Q: The target is a bacterial protein of the nuclear transport factor 2 family: MRIQVTSVVEKYIDAVRRNDPKNLPIHPEVIGVFPMNTYQGAVAFIEATERFARIVKHIEIIRLVVDGEHCVALLNIDTTFGTIPFAEHIHVVDGQIVSVRGYYDPRPMLVGQT

The starting design is a 74-residue minibinder: MTEEERKKREERRKKLLEEFRKENPDFMELLKENGIDLYDYVMGRAKYSEDFQDKVSDKYMKKIYILNIRLNQD

Folding the sequences together gives this model.
């Protein structure tokens, strides 16, 4: 279980690096919860991942913290908006991603909207 | 979704796209020169060369990302 969760999480992070998320083991009813949007279902989740990957320049893994089916990935992500400290809670069930919750400060992305 | 909600969503999206076109005429010309539709590019559905993508500055990639987020908030 722990090795499978870590392997899936590393595949997810690598898919963002390569902008290649279509082969990720994603549950059809996955939910993605992020500061600016929530995404329901595999199609919406993959499209959101692709959009985010387009602005990603580099991902540094600080730490992966695994507890059973759950992983928290502590990351520094270099983006076109600057370097963003990022935590992702990823829940993996039977080798499939069933949810991702992203925690980061969205204000650098919101400046042009005020 | 009701028909009224659909119309409101479509009107909001048209407004966002038109505002982008007005604010970014040089980028719109770059898209036109490469036969790329703005909506398709924003949604990640357009086909284009790496040479084209290399010409899209960070300034515009920020704007494209934000526009995508706003288009999908409904």
């Amino acid at each position: 279980m722990r090795i499978q969760v870590t392997s899936v999480v590393e595949k997810y992070i690598d898919a963002v690096r390569r902008n290649d998320p279509k082969n990720l083991p994603i549950h059809p009813e996955v939910i993605g919860v992020f500061p600016m949007n929530t995404y329901q279902g595999a199609v919406a989740f993959i499209e959101a991942t692709e959009r985010f990957a387009r602005i990603v320049k580099h991902i540094e893994i600080i730490r992966l913290v695994v507890d059973g089916e759950h992983c928290v990935a502590l990351l520094n992500i270099d983006t076109t908006f600057g370097t963003i400290p990022f935590a992702e809670h990823i829940h993996v069930v039977d080798g499939q991603i069933v949810s991702v919750r992203g925690y980061y400060d969205p204000r650098p992305m919101l400046v042009g909207q005020t | 979704m009701t028909e009224e909600e659909r119309k409101k969503r479509e009107e909001r999206r048209k407004k966002l796209l038109e505002e982008f076109r007005k604010e970014n005429p040089d980028f719109m010309e770059l898209l036109k020169e490469n036969g790329i539709d703005l909506y398709d590019y924003v949604m990640g559905r357009a086909k284009y060369s790496e040479d084209f993508q290399d010409k899209v500055s960070d300034k515009y990639m920020k704007k494209i990302y934000i526009l995508n987020i706003r288009l999908n908030q409904d």

Where do they meet?

A: The site has a hydrophobic patch made of target Met36, Phe52, Ile55, Phe81 and Met109, along with the charged Glu47, Arg51, Arg54 and Lys57. The binder's fifth helix lays Tyr65, Ile66 and Ile69 on the patch, while its third helix and the following loop reach target Arg54 and Glu47. Every structure and binding effect described here is computed, not measured.

Q: What's the likely effect of Y48H, D58H and N68L together?

A: Likely a loss in binding. In the starting design, binder Asp58 forms a salt bridge with target Lys57, binder Asn68 hydrogen-bonds to target Arg51, and the binder's loop residue Tyr48 grazes target Arg54. Removing those polar partners may be costly, but the mutant cannot be placed reliably and no single mutation can be blamed. The starting design remains the parent sequence, on which the next mutant is built.

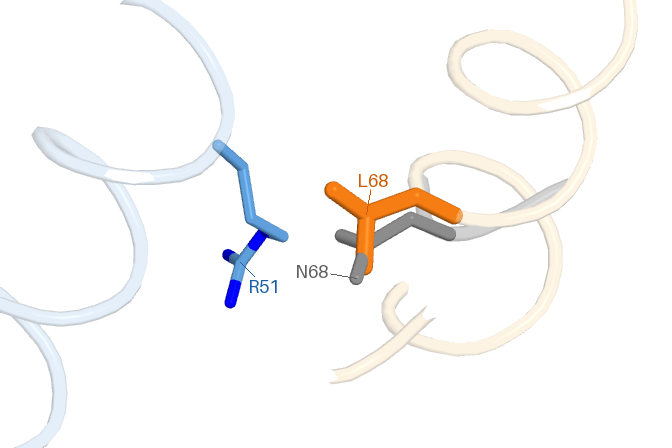
N68L beside target Arg51, with the mutant laid onto the earlier pose, the old side chain in gray, the new in orange and the target in blue. Only one of the repeated predictions is pictured each time, with dashes for its possible hydrogen bonds; the text follows the consensus of the predictions, so the two can differ.

Q: Should M61K be avoided?

A: No, it greatly boosts predicted binding. On the binder's fifth helix, Met61 lies against target Arg54, whereas Lys61 rests on target Thr80. Elsewhere, binder Met43 gains a backbone hydrogen bond to target Arg51, binder Tyr48 bonds to target Glu50, and binder Arg45 settles against target Glu47, though binder Ile66 leaves target Gln113. Perhaps the positive lysine turns away from the arginine and lets the loop seat better. This mutant becomes the parent sequence.

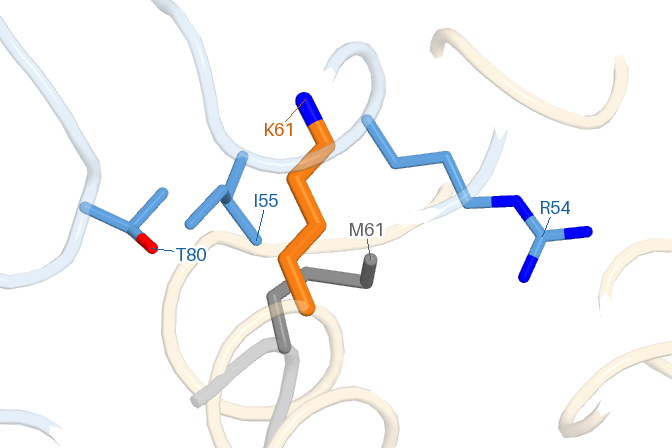
M61K with target Arg54, Ile55 and Thr80.

Q: What would you expect Y48D to do to the strength of binding, if anything?

A: Probably weaken it severely. Binder Tyr48 now hydrogen-bonds to target Glu50 and Arg54. Aspartate makes a salt bridge with that arginine but loses the glutamate, and binder Arg45 stops resting against target Glu47. A short, negative side chain seems a poor substitute near these target acids, even with a new charge pair.

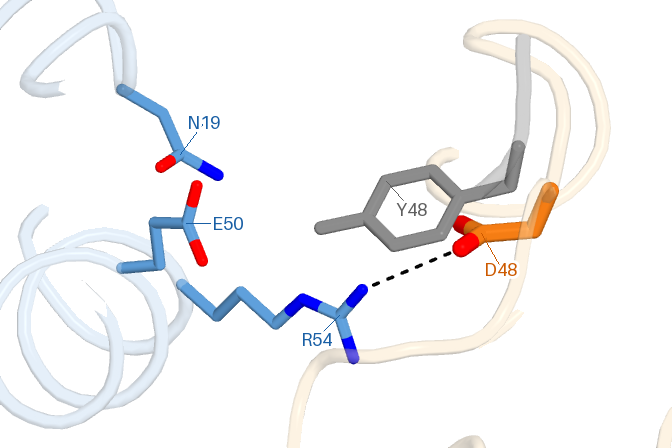
Y48D with target Asn19, Glu50 and Arg54.

Q: Would one anticipate the M43Y mutant binding less well than the parent sequence?

A: Yes, much weaker binding is predicted. Met43, in the binder's third helix, has a backbone hydrogen bond to target Arg51. Tyrosine could in principle keep that bond, so the contact alone does not explain the loss. A rigid ring may not fit where flexible methionine does, but the mutant's placement is too uncertain to tell.

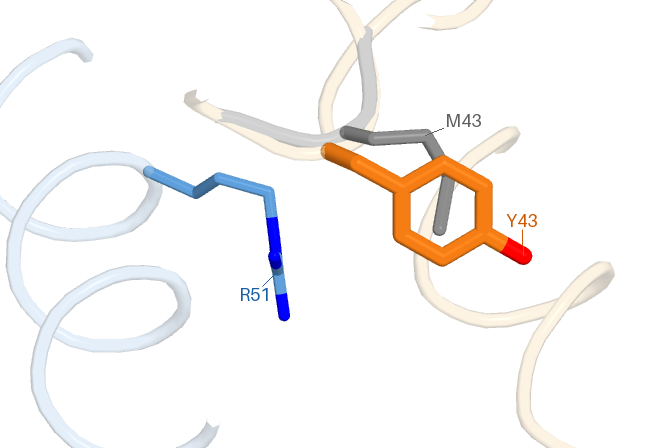
M43Y with target Arg51.

Q: Following K62M, how does the binder compare with the parent sequence?

A: It is predicted to bind far worse. Lys62, on the binder's fifth helix, lies along target Thr80 and Phe81 and hydrogen-bonds to that threonine's backbone. Methionine offers similar reach without the charged amino group, which suggests that the polar tip matters. No dependable model of the mutant complex emerges to confirm this.

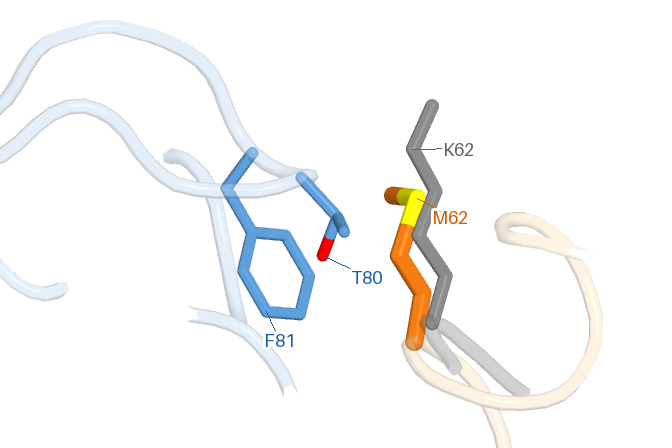
K62M with target Thr80 and Phe81.

Q: Does combining V42A, M43F and D58E leave predicted affinity intact?

A: No, predicted affinity drops sharply, and the bound arrangement becomes uncertain. In the parent sequence, binder Val42 brushes target Arg51 and Arg54, binder Met43 makes its backbone bond, and binder Asp58 pairs with target Lys57 while touching Thr80. Glutamate keeps the charge but lengthens the side chain, and phenylalanine again puts a ring at position 43. Their effects cannot be separated from that of trimming the valine.

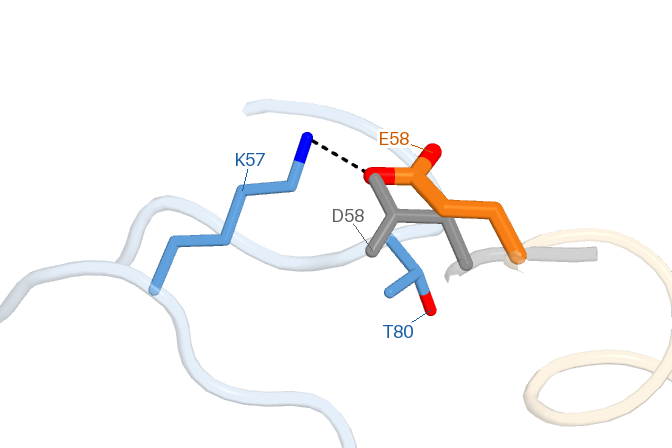
D58E with target Lys57 and Thr80.

Q: What's the likely effect of A46N?

A: Likely a loss in binding. Ala46, in the binder's loop, only skims target Glu50, and asparagine finds no lasting partner. The hydrogen bond from binder Tyr48 to target Glu50 also disappears, so the mutation may act indirectly by unsettling the loop.

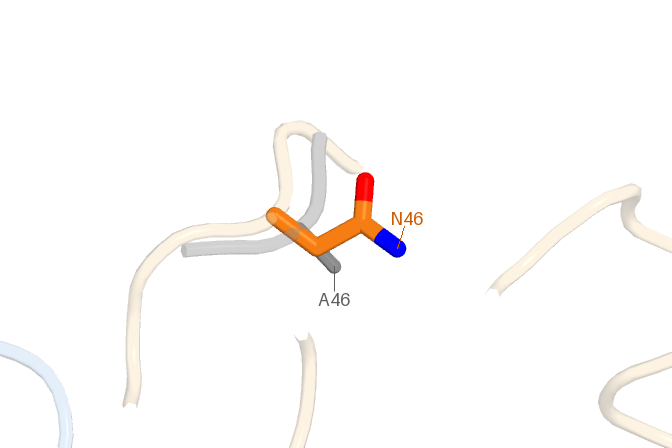
A46N, with no target residue near enough to be drawn.

Q: Should N68Q be avoided?

A: No, it improves computed binding. At this position on the binder's fifth helix, both amides lie against target Arg51 and hydrogen-bond to it. With glutamine, binder Val42 gains a backbone hydrogen bond to target Arg54, and binder Ile66 regains target Gln113. The extra methylene may give the binder room to settle. N68Q joins M61K in the parent sequence.

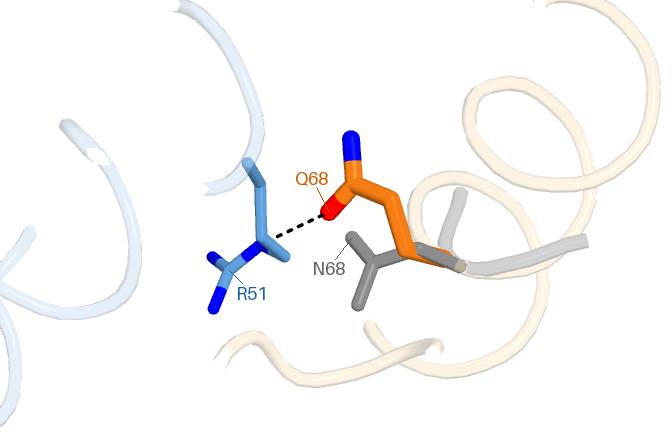
N68Q with target Arg51.

Q: What would you expect Y65W, Q68N and N72D together to do to binding?

A: Probably strengthen it. All three lie on the binder's fifth helix. Trp65 keeps tyrosine's contacts with target Arg51, Phe52, Ile55, Phe81 and Met109, reaches target Met36, and hydrogen-bonds to the Met109 backbone. Binder Asp72 hydrogen-bonds to target Asn37, which the old asparagine hardly reaches. The restored binder Asn68 touches target Arg51 without a hydrogen bond.

Binder Ile66 and Ile69 also gain target Leu110, while the two contacts gained with N68Q vanish, as does the bond from binder Lys62 to target Thr80. The larger indole plausibly fills the hydrophobic patch better, but the credit belongs to the set, which is carried into the parent sequence.

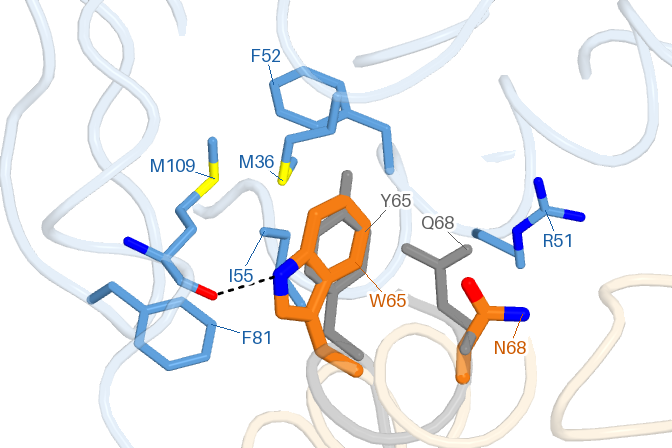
Y65W and Q68N with target Met36, Arg51, Phe52, Ile55, Phe81 and Met109.

Q: Is the I69M mutant expected to bind less well than the parent sequence?

A: Yes, weaker binding is expected. Binder Ile69 sits against target Leu110. Methionine keeps that contact and adds target Met36, and binder Val42 recovers its backbone bond, but binder Ile66 loses target Leu110. The compact, branched isoleucine may suit the shared packing better, so added contacts need not mean improvement.

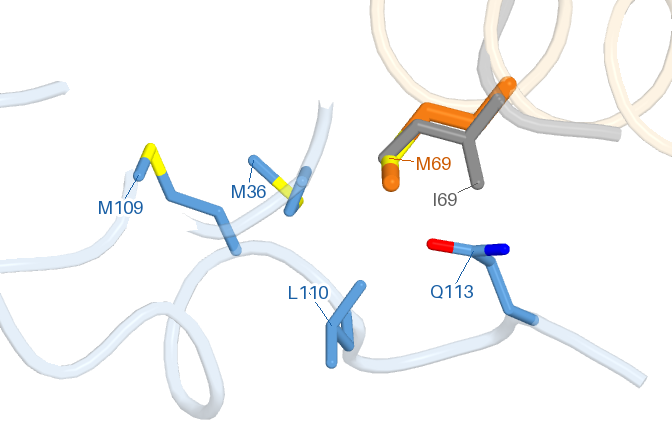
I69M with target Met36, Met109, Leu110 and Gln113.

Q: Following V42A alone, how does the binder compare with the parent sequence?

A: It is predicted to bind worse. Valine and alanine both make only glancing contact with target Arg51 and Arg54, so the contacts do not explain this. Valine might help support the binder's own structure around the third helix.

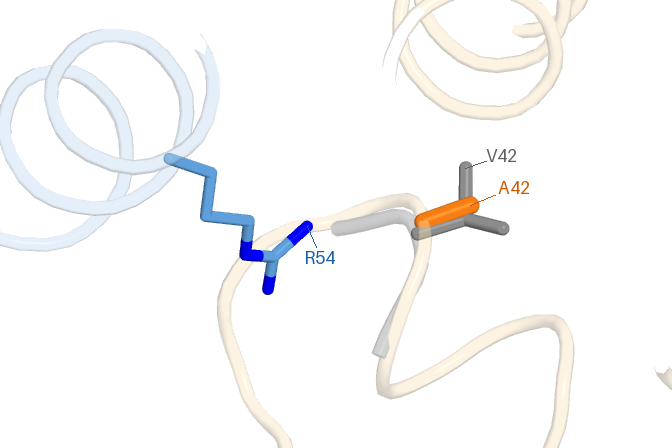
V42A with target Arg54.

Q: Do R45Q, Y48F and I64A together leave computed affinity intact?

A: No, modelled affinity falls steeply. At binder position 45, a salt bridge to target Glu47 becomes a hydrogen bond from a neutral side chain. Binder Phe48, lacking tyrosine's hydroxyl, loses the parent sequence's hydrogen bonds to target Asn19 and Glu50 and leans on target Arg54. Shortening binder Ile64 removes a faint touch on that arginine. The weakened polar links from the loop are a plausible cause, though no mutation is isolated.

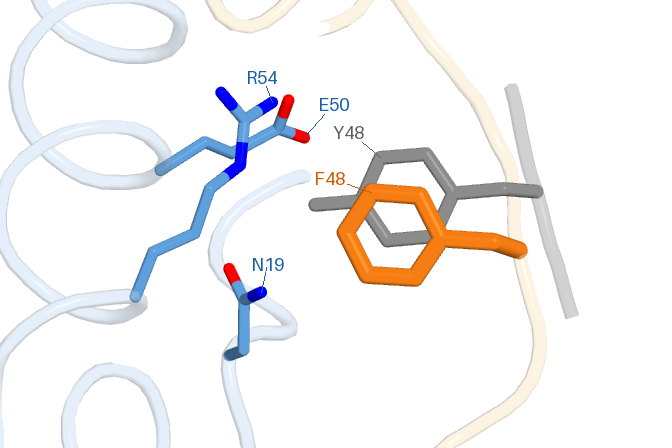
Y48F with target Asn19, Glu50 and Arg54.

Q: What's the likely effect of V42F, K62Q and K63R?

A: Likely a large loss in binding, with no trustworthy placement on the target. In the parent sequence, binder Val42 lies near target Arg51 and Arg54, binder Lys62 rests on target Thr80 and Phe81, and binder Lys63 has no stable target contact. Added bulk at 42 or lost charge at 62 could be responsible, but this mutant cannot distinguish them.

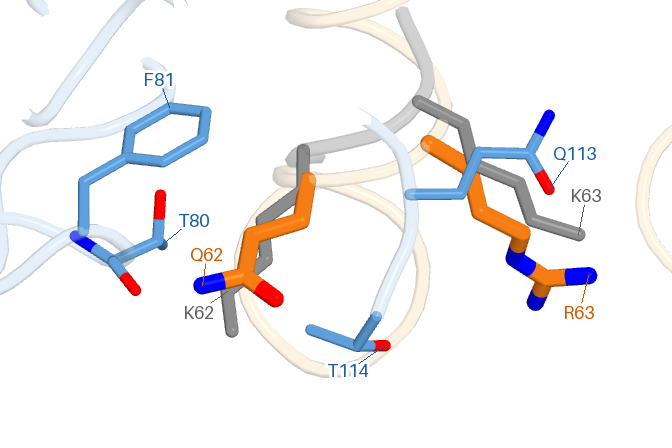
K62Q and K63R, laid onto the earlier pose, with target Thr80, Phe81, Gln113 and Thr114.

Q: Should D72S be avoided?

A: Yes, predicted binding drops. Asp72, near the end of the binder's fifth helix, hydrogen-bonds to target Asn37, while serine holds no steady contact. Asparagine also barely reaches that residue in the earlier design, which suggests that the carboxylate is the better partner for the target's amide.

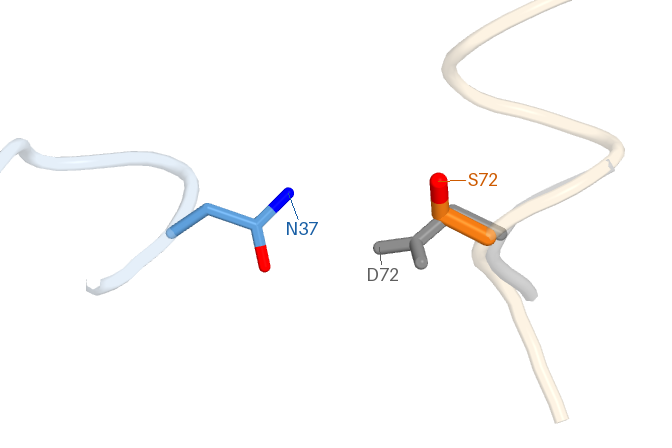
D72S with target Asn37.

Q: What would you expect M43Y, Y48K and K61W to do to binding?

A: Probably weaken it greatly. They replace binder Met43 beside target Arg51, binder Tyr48 with its bonds to target Asn19 and Glu50, and binder Lys61 on target Thr80. The mutant's own contacts cannot be assigned with confidence. M43Y is already very harmful alone in an earlier parent sequence, so little can be concluded about the other two.

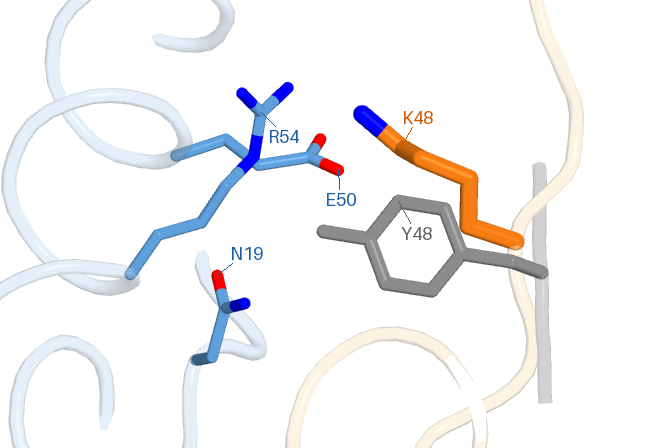
Y48K, laid onto the earlier pose, with target Asn19, Glu50 and Arg54.

Q: Would one anticipate the V42R mutant binding less well than the parent sequence?

A: Yes, far weaker binding is predicted. Binder Val42 sits just within reach of target Arg51 and Arg54, and another long, positive side chain could crowd and repel them. That remains an inference, since the mutant has no well-defined bound position.

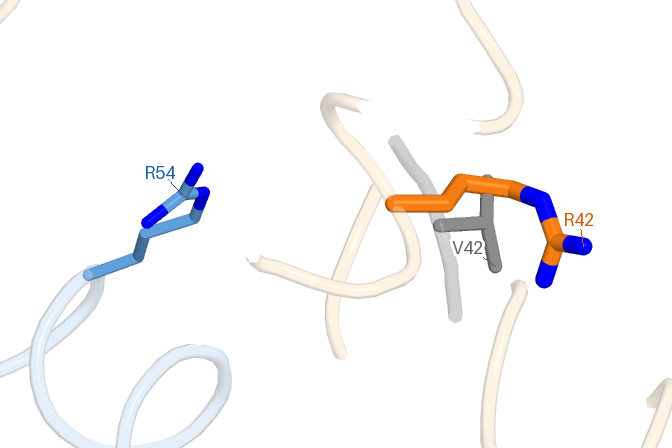
V42R with target Arg54.

Q: Which design comes out best overall?

A: The one carrying M61K, Y65W and N72D, with position 68 back at asparagine. It is predicted to bind far better than the start, with a confidently modelled interface.

Its sequence is: MTEEERKKREERRKKLLEEFRKENPDFMELLKENGIDLYDYVMGRAKYSEDFQDKVSDKYKKKIWILNIRLDQD

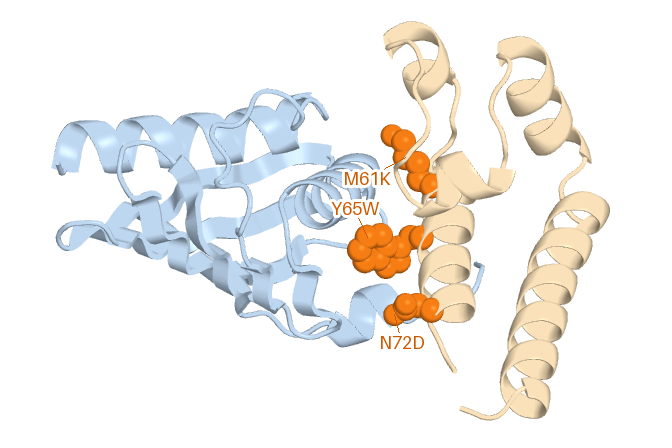
The whole final complex, with the target in pale blue, the binder in pale orange and the side chains that differ from the start as orange spheres.

Q: What does this target want from a binder?

A: The predictions favor a helix that covers the hydrophobic patch with a large aromatic at binder position 65, tryptophan in the best combination, and branched Ile66 and Ile69 against target Leu110. Along that helix, they favor lysines at 61 and 62 by target Thr80, and aspartate at 72 for target Asn37. Binder Asp58 pairs with target Lys57, and an amide at binder position 68 meets target Arg51.

In the neighboring helix and loop, the favored design keeps backbone hydrogen bonds from binder Tyr41 and Met43 to the target's arginines, binder Arg45 for target Glu47, and binder Tyr48 for target Asn19 and Glu50.

On the binder, the predictions argue against rings at 43, shrinking or enlarging Val42, asparagine at 46, replacing Tyr48, serine at 72, and methionine at 61, 62 or 69. They also caution against gaining a new contact at the expense of those its neighbors already make.